# Designing a minibinder for nucleotide kinase

The target is a nucleotide kinase, or possibly one domain of it.

Target sequence: MTTNKNFDPVDRPQHYNEGKIECIDAIESACIGLDGFEGVCTGNAIKYMWRWKKKAKPAEDVKKSIWYLQRLLKYLEQQPTNA

Starting binder: SEESIDDLEDEYDNILMKDEPIDPKKLKKVAHKILKKLGVSKKIIKEVDKLFEGIDEDEVLEYVEGLIQLAKAKEGNPEFYGEYAKKAIEKLKQ

Predicted complex (target, then binder):
């Protein structure tokens, strides 16, 4: 067995909080079974939560995530089955 | 110089966030920039124009977002987030 420091597991942490999971994979999982509009809202909400700290205007990204969540909520409240 | 894809997607979402009816002309203009930058053909971009003329806001959002995600993936990995993109493209074929 080698103790070579070039081993990939050290360079790619396994924890979600350490950026191991790709945003698109999280979105794909969350959108299973959603209709198209539900998917748009959910996917974008996740996208902006994923990236707000990496952008020059993080508060704007948080607002965008909130907007998509609110739009999704409005959509759900308008569906007859939720009346 | 040209805006980045991220800058254009931000502009697209800023139009959506207005506390007023969504302006399809503004959305179309930004969608054109995004699709052109991603190398989408002029023929497909013209089909996007038809969507802005004839379908409701929710369907436009589904279709344009789907095209953007397909173009960003390059490999056409639309199976999940792209399921609604796939639906949007199938609507074009109808």
């Amino acid at each position: 067995m080698t103790t070579n420091k070039n081993f990939d597991p050290v360079d790619r942490p396994q924890h979600y909080n350490e950026g191991k999971i790709e945003c698109i994979d999280a979105i794909e999982s969350a959108c299973i079974g959603l209709d198209g509009f539900e998917g748009v809202c959910t996917g974008n909400a996740i996208k902006y939560m994923w990236r707000w700290k990496k952008k020059a205007k993080p508060a704007e990204d948080v607002k965008k995530s909130i907007w998509y969540l609110q739009r999704l909520l409005k959509y759900l409240e308008q569906q007859p089955t939720n009346a | 110089s040209e805006e980045s894809i991220d800058d254009l997607e931000d502009e697209y979402d800023n139009i959506l966030m207005k506390d007023e009816p969504i302006d399809p002309k503004k959305l179309k203009k930004v969608a054109h920039k995004i699709l052109k930058k991603l190398g989408v053909s002029k023929k497909i971009i013209k089909e996007v124009d038809k969507l802005f003329e004839g379908i409701d806001e929710d369907e436009v959002l589904e279709y344009v977002e789907g095209l953007i995600q397909l173009a960003k993936a390059k490999e056409g990995n639309p199976e999940f987030y792209g399921e609604y993109a796939k639906k949007a493209i199938e609507k074009l074929k109808q």

Every structure here, and every gain or loss in binding, is computed rather than measured.

## Binder helices 4 and 5

The first trial makes the substitutions D58N/E65N in helix 4 of the starting binder, whose placement is too uncertain to assign contacts. Is predicted binding lost?

No, it is gained, and this design becomes the baseline, the best so far. Binder N65 rests against the target's V40, while N58 finds no consistent partner. A neutral amide may suit that nonpolar spot better than a carboxylate, though either substitution could be responsible.

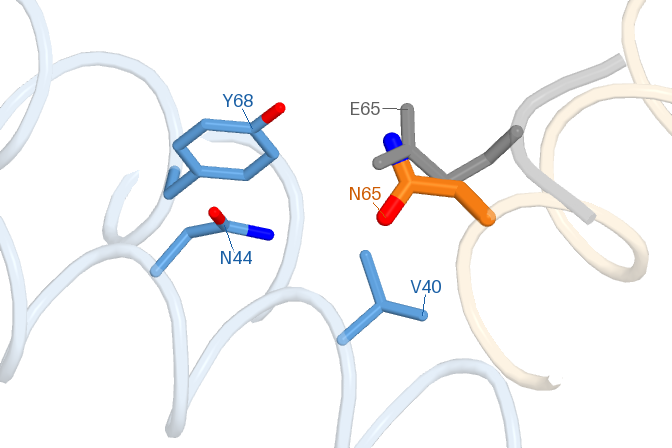
E65N near target V40, N44 and Y68, with the old side chain gray, the new one orange and target residues blue. Dashes in these pictures mark polar contacts in a single prediction; a bond that most other predictions lack is treated as absent in the text.

Binder F80, in helix 5, has no regular contact with the target. How would predicted binding shift with F80Y?

It would probably strengthen, so Y80 joins the baseline. The tyrosine has no steady partner either, but the binder repositions: its E57 forms a salt bridge with target R71, and its N65 hydrogen-bonds to target Y68. The added hydroxyl seems to act indirectly.

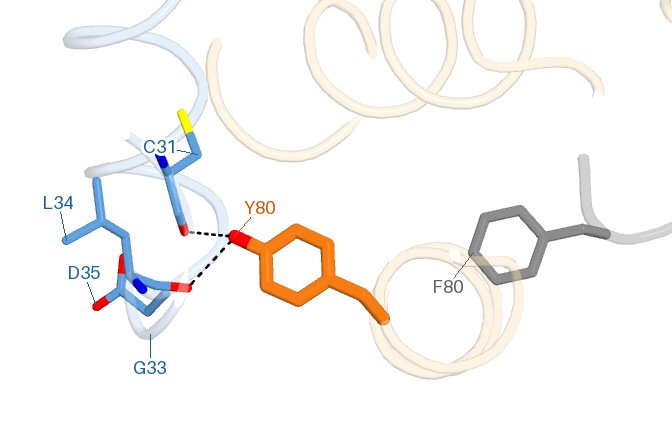
F80Y near target C31, G33, L34 and D35, with the old binder laid onto the new pose.

In helix 4, binder N65 touches the target's V40 and Y68, while Q69 grazes its G39, V40 and N44. Is the computed effect of N65D/Q69S on affinity enhancing, neutral or detrimental?

Detrimental. Binder D65 stays against target V40 but loses the hydrogen bond to Y68, and the shorter S69 falls out of contact. Restoring a charge beside the valine may be costly, although the serine could share the blame.

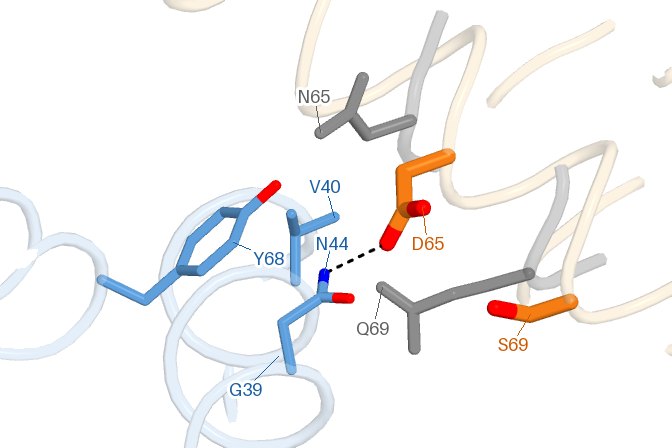
N65D/Q69S with target G39, V40, N44 and Y68.

## Helix 1 and the contacts of helices 4 and 5

Binder D6, in helix 1, hydrogen-bonds to the target's H15 and Y16, lies against that tyrosine, and forms salt bridges with its R51 and K55. Does D6Y cost binding in the model?

Yes, predicted binding declines. Binder Y6 only brushes target R51, the pose moves, and binder D13 stops packing against target Y48. In this pose, a short acid probably fits the polar, positive patch better than a neutral ring.

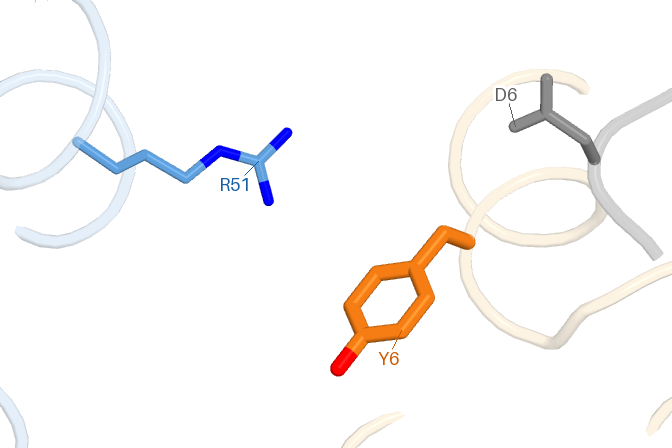
D6Y beside target R51, with the old binder laid onto the new pose.

Binder N65 still packs against target V40 and hydrogen-bonds to Y68, with binder Q69 lightly touching nearby. How would predicted binding respond to N65F/Q69A?

It would likely weaken sharply. The binder can no longer be placed reliably, so its new contacts are unknown. Phenylalanine cannot reproduce the amide's hydrogen bond and may be too bulky, but its effect is not isolated.

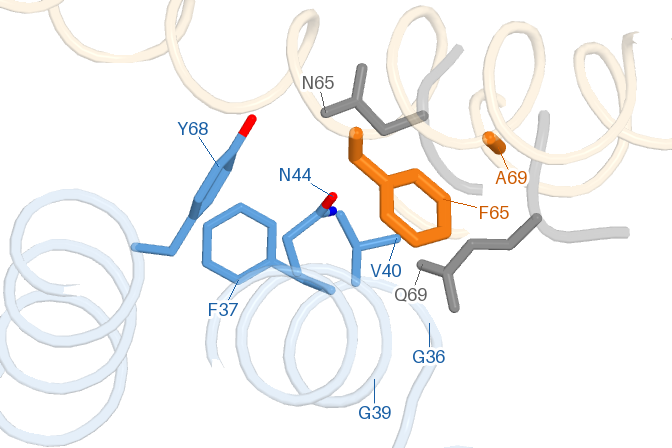
N65F/Q69A with target G36, F37, G39, V40, N44 and Y68.

Binder Y84, in helix 5, has no persistent target contact at this stage. How should the predicted effect of Y84Q be classified?

Strongly detrimental, leaving no dependable pose. Direct contacts do not explain this. The ring may support the binder's own packing in a way that a flexible, polar glutamine cannot.

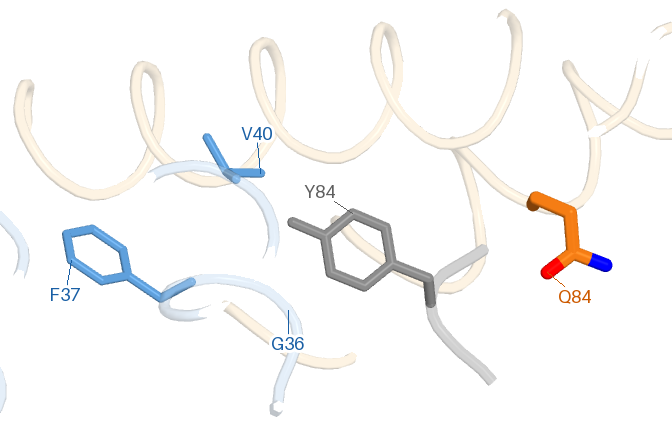
Y84Q near target G36, F37 and V40, with the variant laid onto the earlier design's pose.

Binder E9, in helix 1, forms a salt bridge with target K47, and binder E62, in helix 4, lies against target G36 and F37. Is modelled binding lost with E9D/E62D?

Yes, it falls steeply, and the pose becomes uncertain. Both substitutions keep the charge but remove a methylene group, so reach may matter at one or both sites. Aspartate is also less favorable in helices.

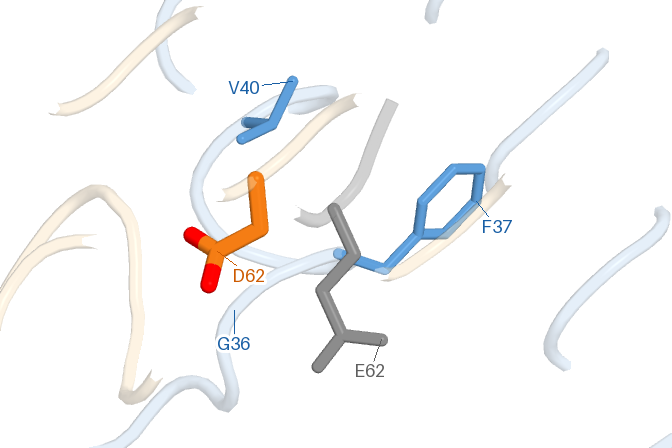
E62D with target G36, F37 and V40.

Helix 1 places binder D6 among target H15, Y16, R51 and K55, and binder M17 against target K63, K64 and W67. Which way would D6P/M17L move predicted binding?

Probably downward. Binder P6 loses its contacts, and L17 retains only target K63. As the pose changes, binder L16 gains a backbone hydrogen bond to target W67, but binder N65 loses its bond to target Y68. Proline may disturb the helix, and leucine may lack methionine's flexible reach.

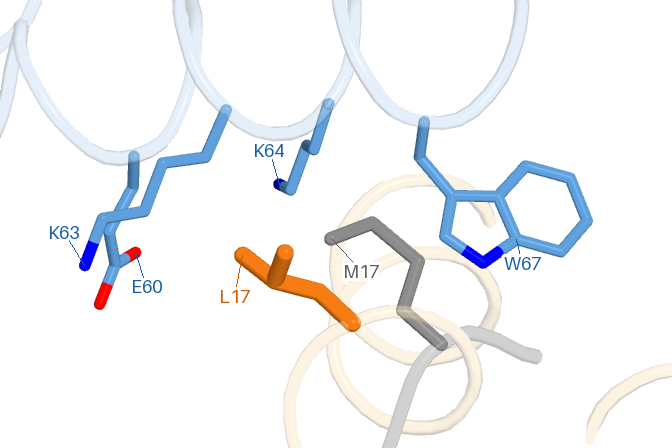
M17L with target E60, K63, K64 and W67.

Binder Q69 skims target G39, V40 and N44, while binder Y84 has no steady partner. Is Q69A/Y84F predicted to be enhancing, neutral or detrimental?

Detrimental. Binder A69 drops out of contact, and F84 just reaches target G36. The missing amide or hydroxyl could be responsible. The setback is smaller than with N65F/Q69A or Y84Q, which suggests that F65 was costly and that a ring at 84 helps.

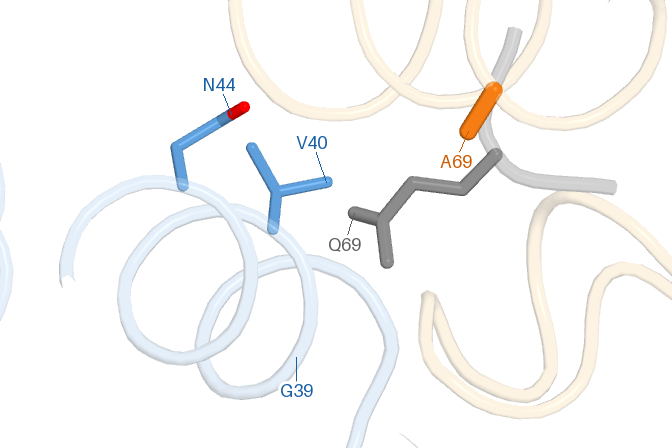
Q69A with target G39, V40 and N44.

Along helix 1 from D6 and its polar partners, binder D13 hydrogen-bonds to target Y48 and Y68 and packs against both and K64. Does predicted binding suffer with D6E/D13I?

Yes, it declines. Binder E6 keeps only the salt bridge to target R51, while I13 touches target K64, W67 and Y68 without hydrogen bonds. The pose shifts: binder N65 gains a hydrogen bond to target N44, but binder D10 and N14 lose theirs to target K64. Nonpolar packing seems a poor replacement for this network, though E6 may contribute.

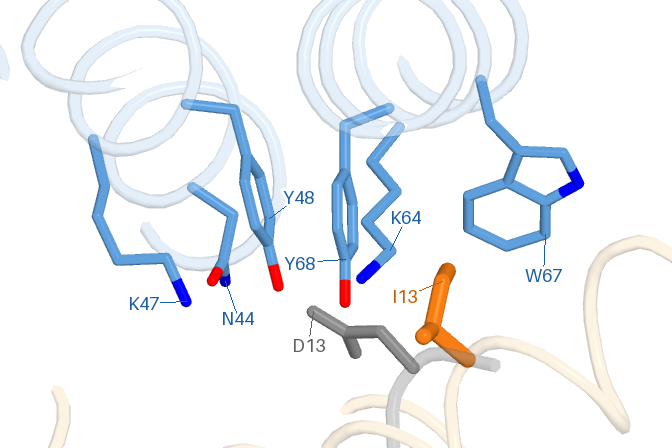
D13I with target N44, K47, Y48, K64, W67 and Y68.

## Around the target's aromatic surface

Binder D56, in a loop, has no stable contact, while binder L61, in helix 4, packs against target F37 and W67. How would predicted binding shift with D56N/L61I?

It would probably strengthen, and both enter the baseline. Binder N56 remains unpartnered, and I61 keeps only target F37. In the shifted pose, binder D13 forms a salt bridge with target K64, binder L16 meets target Y68, and binder E62 meets target V40. These gains may outweigh the salt bridges lost from binder D6 to target R51 and K55, and from binder D10 to target R51. Neither substitution can be credited alone.

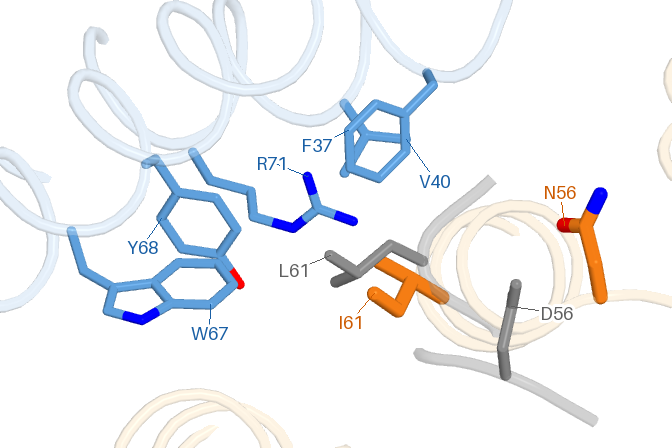
L61I/D56N with target F37, V40, W67, Y68 and R71.

Binder Y81, in helix 5, makes no lasting contact in this baseline. How would you classify the computed effect of Y81I?

Strongly detrimental. Binder I81 also lacks a partner, but the pose moves. Binder D13, L16 and M17 lose their respective contacts with target K64, Y68 and K63. Gains elsewhere, including binder D6's restored salt bridge to target K55, do not appear to compensate. The tyrosine may help hold the binding face in shape.

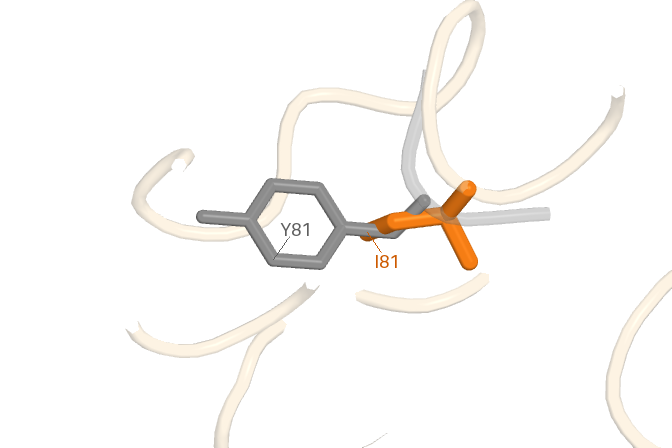
Y81I, with the old binder laid onto the new pose and no target residue close enough to draw.

Binder E20, in a loop, just touches target K74, and binder E57, in helix 4, forms a salt bridge with target R71. Is predicted binding lost with E20Q/E57W?

Yes, by a wide margin. Binder Q20 loses contact, and W57 only grazes the arginine. Despite some new helix 1 contacts, those that D13, L16 and E62 gained with D56N/L61I disappear. Removing two acids facing positive target residues is the likely cost.

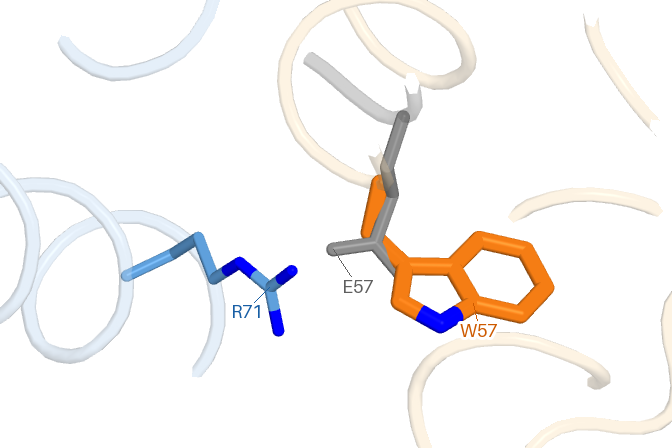
E57W beside target R71.

In helix 1, binder L16 packs against target W67 and Y68, and binder M17 against target K63, K64 and W67. What would L16I/M17Y do to modelled binding?

It would likely weaken greatly. Binder I16 loses target Y68, and Y17 loses target W67. Branching near the backbone and a rigid ring may each fit this surface poorly. Both replacements tried for M17 give up the tryptophan contact.

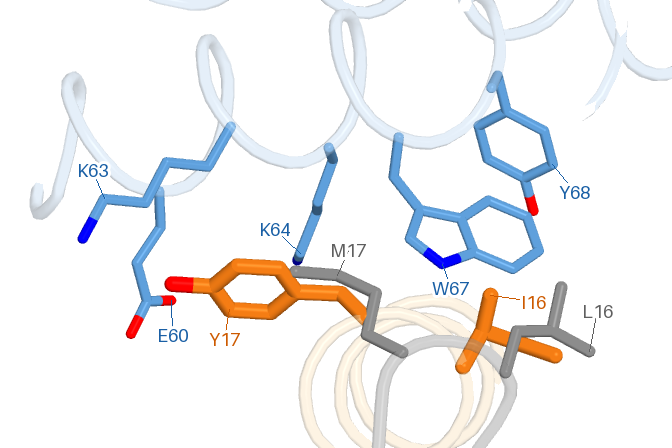
L16I/M17Y with target E60, K63, K64, W67 and Y68.

Binder K18, at the end of helix 1, and D19, in the following loop, have no steady target partners. Is K18E/D19S enhancing, neutral or detrimental to predicted affinity?

Enhancing, so both join the baseline. Neither new residue makes a regular contact, but binder I22 now packs against target W67. The loop may settle differently, and removing a lysine may help near this lysine-rich target helix.

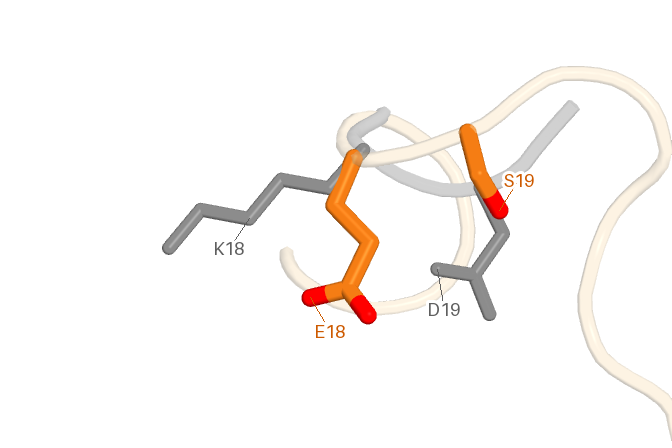
K18E/D19S, with no target residue close enough to draw.

Binder N58, in helix 4, now packs against target F37 and hydrogen-bonds to R71, while binder Y80 brushes target I24. Is binding expected to fall with N58V/Y80K?

Yes, steeply, so the baseline stands. Binder V58 keeps target F37 but cannot hydrogen-bond to R71, and binder K80 gains a salt bridge with target D25. Binder I22 loses target W67, and binder Y84 loses target G39. One new charge pair probably cannot offset these losses.

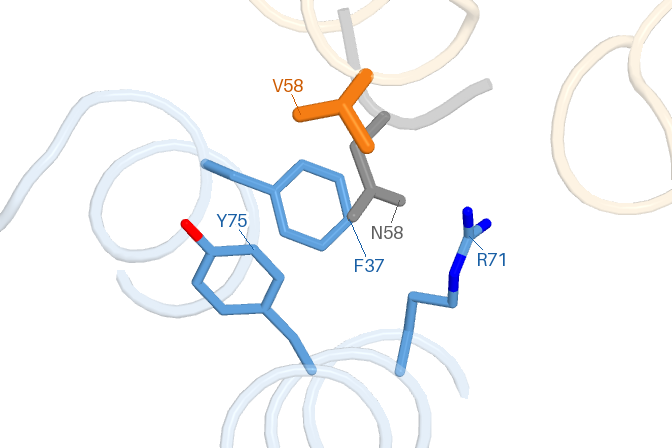
N58V with target F37, R71 and Y75.

## What this target wants

The best design carries K18E/D19S/D56N/D58N/L61I/E65N/F80Y. It is predicted to bind far better than the start, with a confidently modelled interface.

Final binder: SEESIDDLEDEYDNILMESEPIDPKKLKKVAHKILKKLGVSKKIIKEVDKLFEGINENEVIEYVNGLIQLAKAKEGNPEYYGEYAKKAIEKLKQ

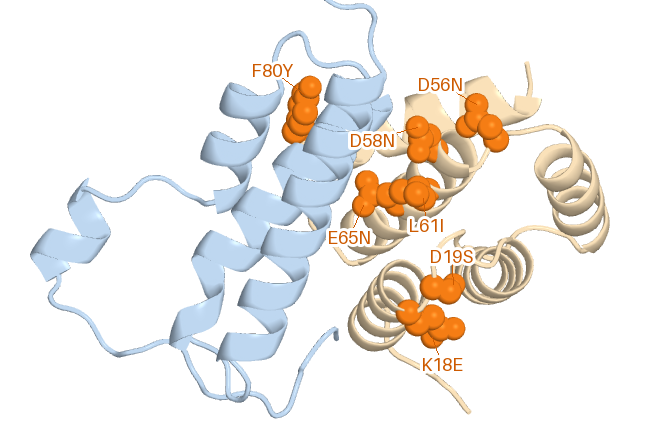
The final complex, with the target pale blue, the binder pale orange and side chains that differ from the start as orange spheres.

The predictions favor acids facing the target's positive residues: binder E9 at K47, D10 and D13 at K64, E20 at K74, and E57 at R71. Binder D13 also hydrogen-bonds to target Y48 and Y68. Binder K72 remains near target K47, an untested possible repulsion.

Nonpolar side chains are favored on the target's aromatic rings, with binder L16, M17 and I22 around W67 and binder I61 on F37. Nearby, binder E62 packs against target G36 and V40. The asparagines at binder 58 and 65 combine packing with hydrogen bonds to target R71 and N44, respectively.

In helix 5, the predictions favor tyrosines at 80, 81 and 84. Binder Y81 ends up against target I27, hydrogen-bonded to the G43 backbone, and binder Y84 lies against target C31 and G39.

The models argue against shortening the glutamates, replacing hydrogen-bonding residues with nonpolar ones, or trimming Q69, although those changes mostly came in pairs. They also warn against discarding an aromatic ring just because it has no visible partner.